Fitting a minibinder to a Streptomyces phosphopantetheine-binding protein

The surface this binder covers is a patch of helices and adjoining loops on a phosphopantetheine-binding protein from Streptomyces, where leucines and a phenylalanine lie among acidic side chains. The binder has 79 residues and faces the patch with its first and third helices.

Target sequence: MNAIQDRVTTILTSKFGVKPEELQGDVVLADLRFDSLALLELALTFSEEFDIFVAHDELSIDHTVIDTVSLVEAKGVSA

Starting binder: SSKQEQLIRQIEALISIAEELKPRMPEGYQEEIKPLIEKAKELKEKAEQTEDHIEEYMKELMEILRQMKEVKKEAEEQQ

In silico complex, binder last:
């Protein structure tokens, strides 16, 4: 698990009520009870935490948690 | 500026999400979300007027979002 993935996992468990056992496999945000408000909060949190810009429409409830890590990496973040 | 434009896009996203969410809530909670939407619209006007205070306005945005999450959580717990 890379450093960005660790930080994303911490964000999900500490701010979004995700339990560690829910982070197995290719889990999608919809299965973690995300809605539009939570997606915006996640986008804002990523933007602040990683000093990048994530628009809310770059995230979808159909994305996996792994997809969100890839999005952060694509913004040029290195751990 | 790019930071000002990014902030405005995020405020617009919050307003759009909140306006879609409001009619799905019980009436009592619609009255709680309504002033939060007005606060977000006022924040957008402030952000449009200056490239200064971007960090301050981002914190205001996050606080409005937090209050909307609390209203939504309370609405769900009553059902």
């Amino acid at each position: 698990m890379n450093a960005i993935q660790d930080r994303v996992t911490t964000i999900l468990t500490s701010k979004f009520g995700v339990k560690p056992e829910e982070l197995q496999g290719d889990v999608v945000l919809a299965d973690l009870r995300f809605d539009s408000l939570a997606l915006l909060e996640l986008a804002l949190t990523f933007s602040e935490e990683f000093d990048i810009f994530v628009a809310h429409d770059e995230l979808s409830i159909d994305h996996t948690v792994i997809d969100t890590v890839s999005l952060v990496e694509a913004k040029g973040v290195s751990a | 500026s790019s930071k000002q434009e990014q902030l405005i896009r995020q405020i617009e996203a919050l307003i759009s999400i909140a306006e879609e969410l409001k009619p799905r809530m019980p009436e009592g909670y619609q009255e709680e979300i309504k002033p939060l939407i007005e606060k977000a619209k006022e924040l957008k006007e402030k952000a449009e007027q200056t490239e200064d205070h971007i960090e301050e306005y981002m914190k205001e945005l996050m606080e409005i979002l937090r209050q909307m999450k609390e209203v939504k959580k309370e609405a769900e717990e009553q059902q």

All structures here are computed, and every effect on binding is a model's judgment of the interface, not a measurement. Each variant is built on and compared with the reference, the best design so far. Substitutions are always in the binder.

Problem: In the starting binder, Gln10 touches target Leu44 and Phe53, Leu14 and Leu21 touch target Leu40 and Leu37 respectively, and Leu65 meets target Leu40 and Glu41. What does Gln10Lys/Leu14Phe/Leu21Arg/Leu65Glu do?

Solution: Predicted affinity falls sharply, and the binder cannot be placed reliably. Adding charges against a leucine-rich surface is a likely cause, with Glu65 perhaps also repelled by target Glu41.

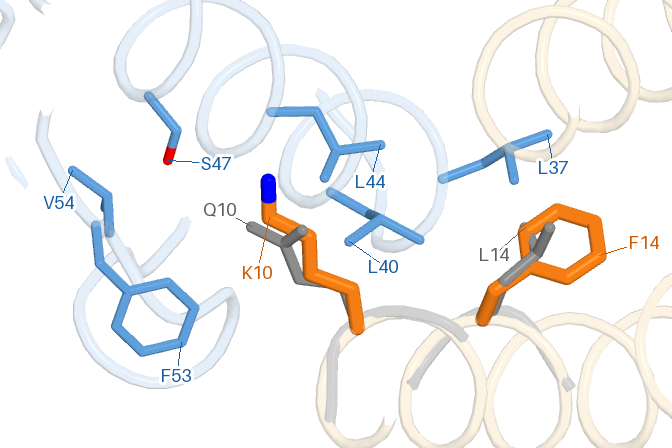
Gln10Lys and Leu14Phe overlaid on the reference pose, with old side chains gray, new ones orange, and target residues including Leu40, Leu44 and Phe53 blue. In every panel, a dashed line is a polar contact in that particular model; a bond that most other predictions lack is treated as absent in the text.

Problem: Ile17, in the first helix, rests on target Ser36, Leu37 and Leu40, while Leu65, in the third, also reaches target Leu40. How does Ile17Pro/Leu65Asn fare?

Solution: It is predicted to diminish binding greatly. No dependable pose emerges; proline probably disturbs the helix, and asparagine is a poor partner for leucine.

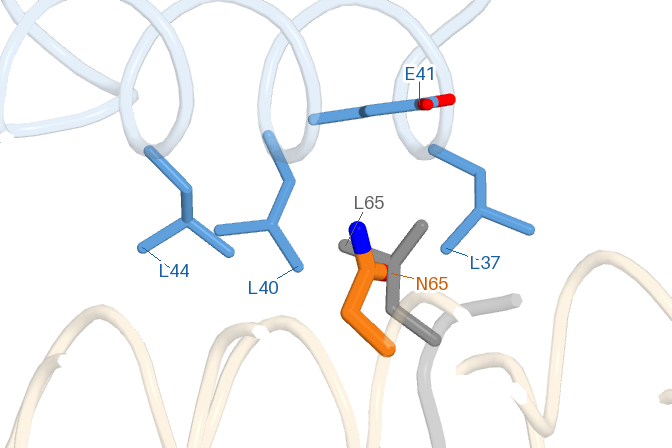
Leu65Asn with target Leu37, Leu40, Glu41 and Leu44.

Problem: Lys3 forms a salt bridge with target Asp51, Leu21 touches target Leu37, and Leu61 and Met62 share target Leu44. What follows from Lys3Tyr/Leu21Gln/Leu61Ala/Met62Glu?

Solution: Predicted affinity decreases steeply. The salt bridge goes, Ala61 falls short of the target, and Glu62 sits near target Glu48. Lost packing and charge repulsion may both contribute.

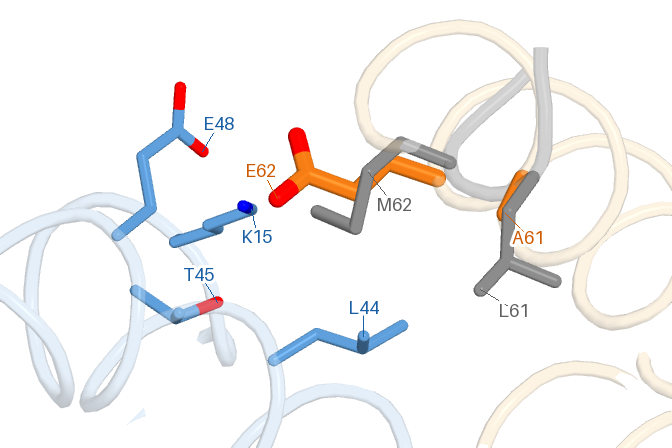
Met62Glu and Leu61Ala near target Leu44, Thr45 and Glu48.

Problem: Leu14 and Ile17 both contact target Leu40, Leu61 contacts target Leu44, and Lys72 pairs with target Asp35. What about Leu14Gln/Ile17Thr/Leu61Met/Lys72Leu?

Solution: Predicted affinity falls far below the reference. With the pose uncertain, contacts offer no explanation, though polar groups at 14 and 17 plausibly weaken the binder's hydrophobic face.

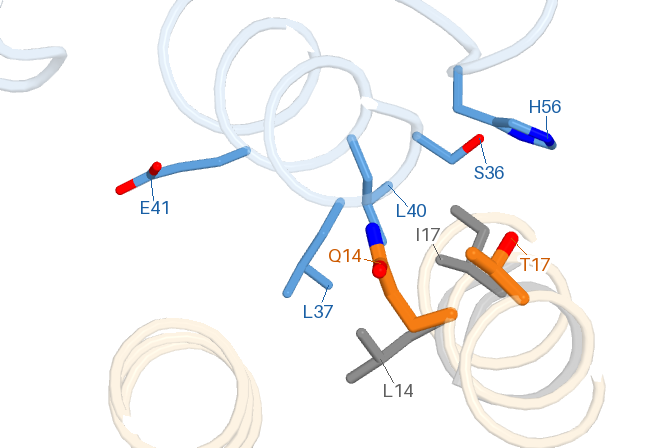
Ile17Thr and Leu14Gln overlaid on the reference pose, by target Ser36, Leu37 and Leu40.

Problem: Gln6, early in the first helix, touches target Phe53, and Lys72 pairs with target Asp35. What is the effect of Gln6Trp/Lys72Ile?

Solution: The pair is predicted to boost binding, and this variant becomes the reference. Trp6 spreads over target Leu44, Ser47, Phe53, Val54 and Ala55 and hydrogen bonds to the Val54 backbone, while Ile72 only grazes target Leu37. Binder Lys3 trades its salt bridge for contact with target Phe53, and binder Arg9 pairs with target Asp57. The broad indole ring is a plausible contributor, but neither substitution is tested alone.

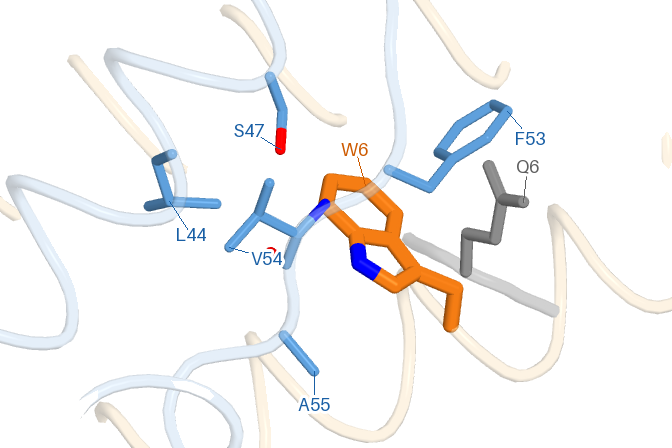
Gln6Trp with target Leu44, Ser47, Phe53, Val54 and Ala55.

Problem: Trp6 now covers the target loop around Phe53, while Gln10 touches target Leu44 and Ala55 and hydrogen bonds to target His56. What does Trp6Lys/Gln10Met change?

Solution: Predicted affinity holds about level, so the reference stays. Lys6 lies along target Phe53 and Ala55 and pairs with Asp57; Met10 reaches target Leu40, Leu44, Ala55 and His56. The new contacts may offset the lost ring and hydrogen bonds.

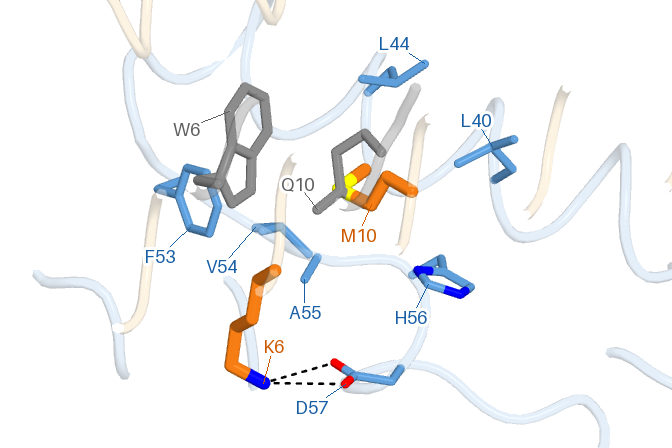
Gln10Met and Trp6Lys beside target Leu40, Leu44, Phe53 and Asp57.

Problem: Trp6 and Leu61 both touch target Leu44, and Ile17 and Leu65 both touch target Leu37 and Leu40. How does Trp6Leu/Ile17Val/Leu61Tyr/Leu65Asp compare?

Solution: Predicted affinity decreases greatly. The binder adopts a different pose, with Leu6 reaching target Glu48, Tyr61 on target Leu40 and His56, and Val17 out of steady contact. The original arrangement may not accommodate a charge at 65 and a bulky ring at 61.

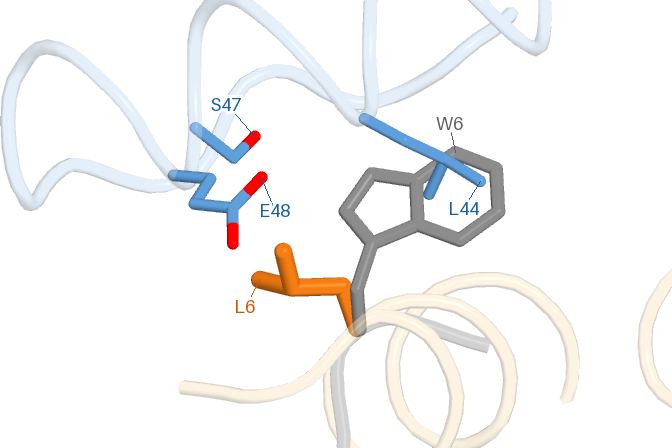
Trp6Leu near target Leu44, Ser47 and Glu48, with the old binder overlaid on the new pose.

Problem: Lys3 and Trp6 lie against target Phe53, Arg9 pairs with target Asp57, and Gln10 hydrogen bonds to target His56. What comes of Lys3Tyr/Trp6Val/Arg9His/Gln10Tyr?

Solution: The set is predicted to diminish binding severely. Tyr10 hydrogen bonds to target Ser47 and Val54, but Val6 retains only target Phe53, and Tyr3 and His9 make little or no contact. Those losses apparently outweigh the gain.

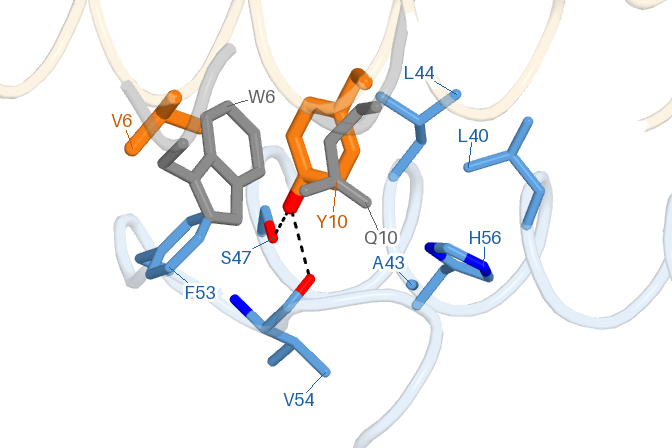
Gln10Tyr and Trp6Val among target Leu44, Ser47, Phe53 and Val54.

Problem: Lys3 touches target Phe53, and Trp6 spans from that loop to target Leu44 and Ser47. What happens with Lys3Val/Trp6Val?

Solution: Predicted affinity falls steeply. Both valines touch target Phe53, but position 6 loses its hydrogen bond and its reach to the target helix. Valine's short side chain and modest helix propensity could both matter here.

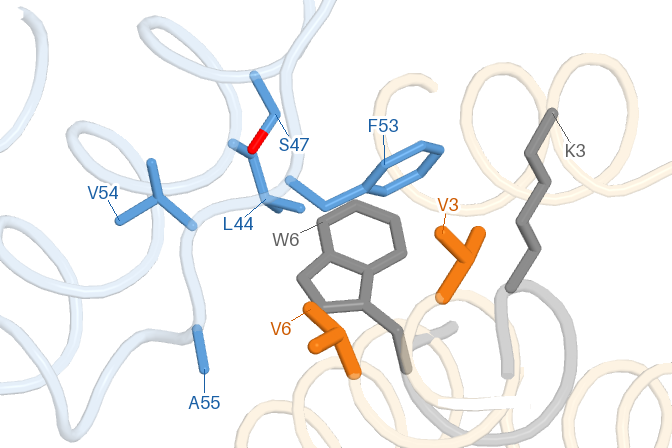
Trp6Val and Lys3Val with target Leu44, Phe53 and Ala55.

Problem: Gln10 hydrogen bonds to target His56, and Ala13, a turn along, nestles against target Leu40 and His56. What does Gln10Lys/Ala13Gly do?

Solution: A large decrease in predicted affinity results. Lys10 bonds to the backbone of target Val54 but brings a charge beside target Leu40 and Leu44, which is probably costly. Gly13 loses contact and may loosen the helix.

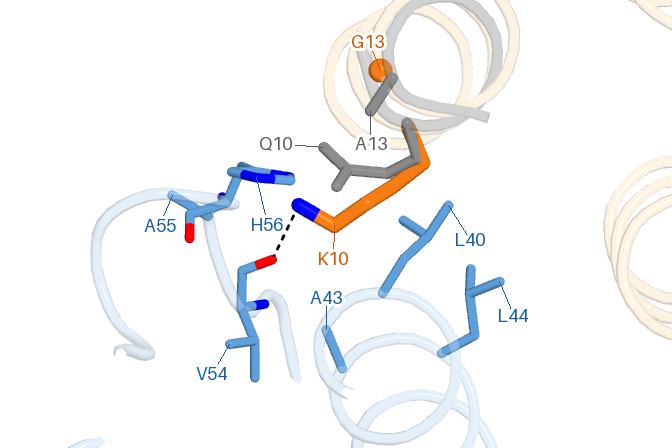
Gln10Lys and Ala13Gly near target Leu40, Leu44, Val54 and His56.

Problem: Trp6 and Gln10 share target Leu44 and Ala55, Met62 touches target Leu44 and Glu48, and Leu65 touches target Leu37, Leu40 and Glu41. How does Trp6Lys/Gln10Met/Met62Leu/Leu65Val fare?

Solution: Predicted affinity rises, and all four substitutions enter the reference. Lys6 lies on target Phe53 and Ala55, Met10 spans target Leu40 to His56, Leu62 keeps methionine's partners, and Val65 keeps target Leu40 and Glu41. Since Trp6Lys/Gln10Met alone is about neutral, the third-helix pair appears to tip the balance, perhaps through a snugger fit that the contacts do not reveal.

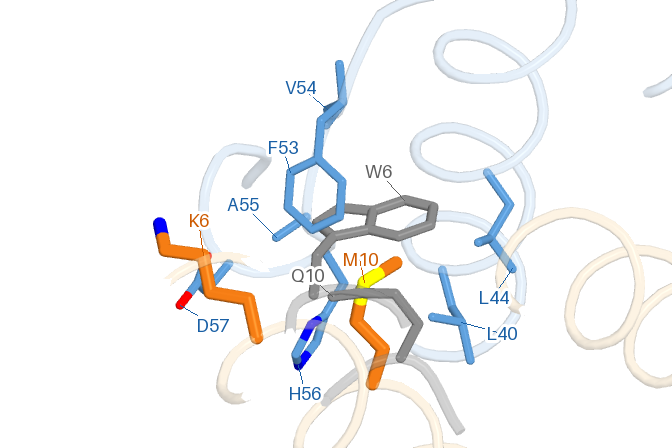
Gln10Met and Trp6Lys against target Leu40, Leu44, Phe53, Ala55 and His56.

Problem: Met10 lies on target Leu40 and Leu44, Ile17 on target Ser36 and Leu37, and Val65 and Lys69 on target Glu41. What follows from Met10Phe/Ile17Val/Val65Leu/Lys69Arg?

Solution: Predicted affinity decreases. Phe10 adds target Ala43, and Leu65 and Arg69 add target Leu37, yet binder Lys3 and Ile54 leave target Phe53. The larger side chains may lever that end of the interface apart.

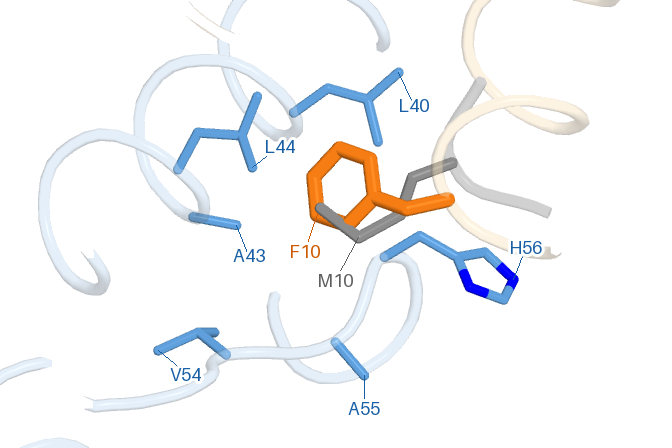
Met10Phe with target Leu40, Ala43, Leu44 and His56.

Problem: Leu7 brushes target Phe53, Leu61 and Leu62 cover target Leu44, and Lys69 bonds to target Glu41 and the backbone of target Lys15. What about Leu7Phe/Leu61Thr/Leu62Lys/Lys69Arg?

Solution: This variant is predicted to diminish binding greatly. Lys62 pairs with target Glu48 but approaches positively charged target Lys15, and Arg69 lacks the backbone bond. Thr61 and Lys62 still touch target Leu44, but probably shield it less well than leucines.

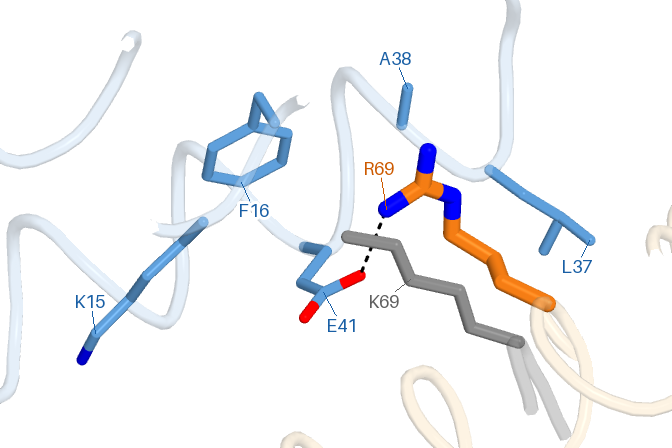
Lys69Arg near target Lys15, Leu37, Ala38 and Glu41.

Problem: Lys3 touches target Phe53, Met10 spans target Leu40 to His56, loop residue Glu51 has no steady partner, and Ile72 grazes target Leu37. What does Lys3Glu/Met10Lys/Glu51Asp/Ile72Arg bring?

Solution: Predicted affinity falls sharply. Arg72 gains a salt bridge to target Asp35, but Glu3 disengages and Lys10 gives up target Leu40, Ala55 and His56. A charge at 10 is again a likely liability.

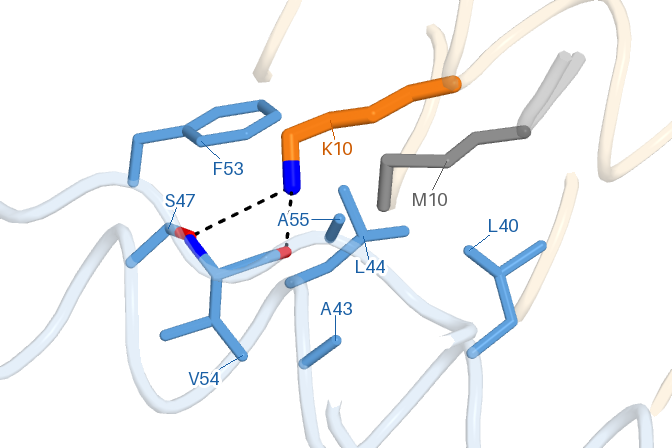
Met10Lys beside target Leu40, Leu44, Phe53 and Val54.

Problem: Lys3 touches target Phe53, Met58 touches target Leu44 and Phe53, Arg9 skims target His56, and the binder's loop residue His53 has no steady partner. How does Lys3Glu/Arg9Ala/His53Gly/Met58Gln compare?

Solution: Predicted affinity is essentially unchanged, and the reference stands. Glu3 and Gln58 keep the old contacts, and Gln58 adds a hydrogen bond to target Ser47. These sites may be exposed enough to accept varied chemistry.

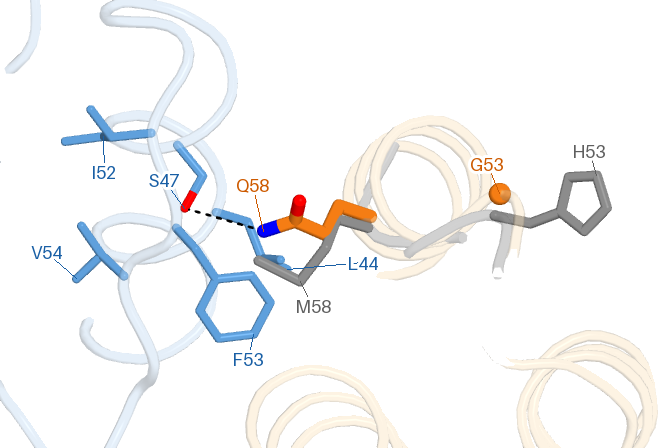
Met58Gln and His53Gly with target Leu44, Ser47 and Phe53.

Problem: Leu14 touches target Leu40, while Arg66 bonds to target Glu41, Thr45 and Glu48 and sits near target Lys15. What is the effect of Leu14Phe/Arg66Lys?

Solution: Predicted affinity stays about the same, and neither is kept. Phe14 covers target Leu37 and Leu40, whereas Lys66 scarcely reaches target Glu41. Extra packing and less repulsion may balance the lost bonds, or those bonds may be worth little.

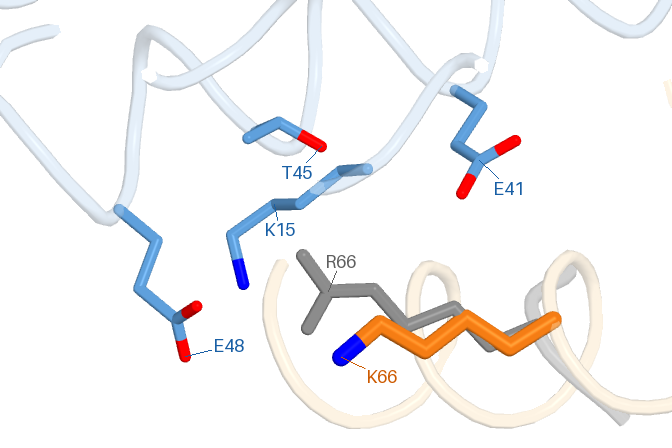
Arg66Lys with target Lys15, Glu41, Thr45 and Glu48.

Problem: Arg9 skims target His56, while binder Ser1 and the second helix's Lys39 and Gln49 make no steady contact. What happens with Ser1Pro/Arg9Ala/Lys39Gln/Gln49Ala?

Solution: Predicted affinity hardly moves, leaving the reference in place. The replacements engage the target just as little, which probably explains it.

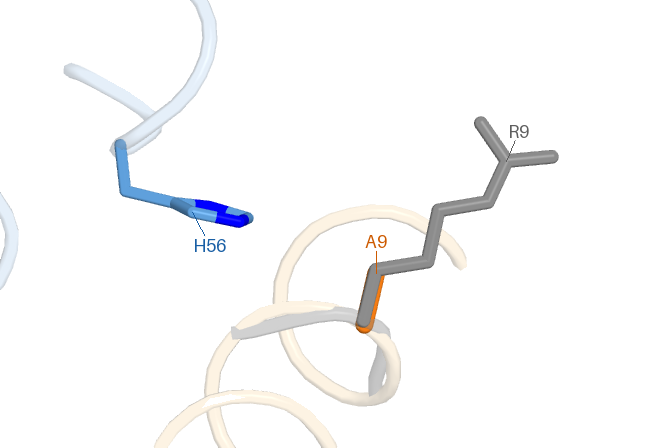
Arg9Ala beside target His56.

Problem: In the third helix, Glu55 lies near the like charge of target Asp51, and Leu61 rests on target Leu44. What does Glu55Asp/Leu61His do?

Solution: Predicted affinity decreases sharply. Both residues keep the same neighbors, so contacts alone do not explain it. Polar histidine may suit target Leu44 poorly, and aspartate may weaken the helix.

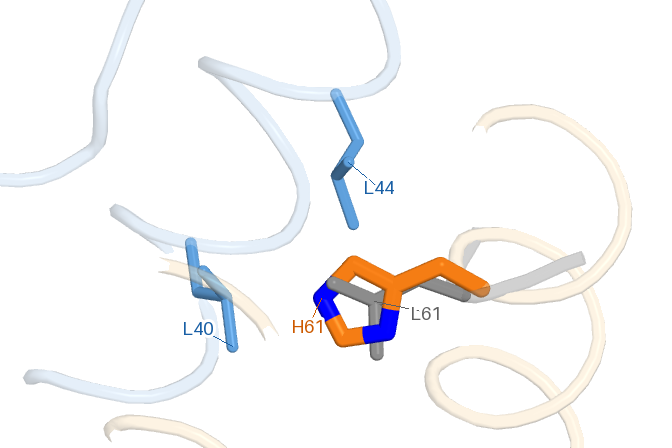
Leu61His with target Leu40 and Leu44.

The best design overall comes from Gln6Trp/Lys72Ile followed by Trp6Lys/Gln10Met/Met62Leu/Leu65Val, a net change of Gln6Lys/Gln10Met/Met62Leu/Leu65Val/Lys72Ile. Its interface is modelled with confidence, and its predicted affinity is far above that of the start.

Final binder: SSKQEKLIRMIEALISIAEELKPRMPEGYQEEIKPLIEKAKELKEKAEQTEDHIEEYMKELLEIVRQMKEVIKEAEEQQ

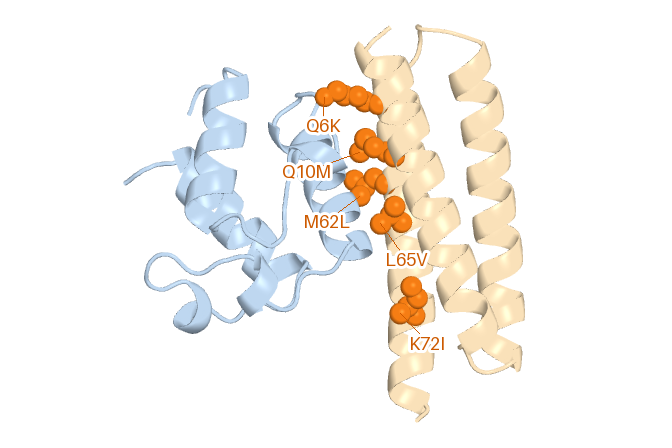
The final complex, with the target pale blue, the binder pale orange, and side chains that differ from the start as orange spheres.

The predictions favor a hydrophobic face over target Leu37, Leu40 and Leu44, built from binder Met10, Ala13, Leu14 and Ile17 on the first helix and Leu61, Leu62 and Val65 on the third. Mostly medium-sized aliphatic side chains serve here, and added bulk brings no clear benefit. At the target's Phe53 loop, they favor tryptophan at binder position 6, or lysine there alongside Met10. Binder Lys69 and Arg66 complement target Glu41, although Arg66 appears replaceable, as do binder Lys3, Arg9 and Met58 in the final setting.

The predictions disfavor variants with lysine at binder position 10, valine or leucine at 6, polar or acidic residues at 65, charges at 62, proline or glycine within the first helix's contact face, or any tested replacement of Leu61. Because these substitutions all come in combinations, the recurring patterns are the safest guide: keep the center nonpolar, and do not expect a new salt bridge at the rim to repay lost packing.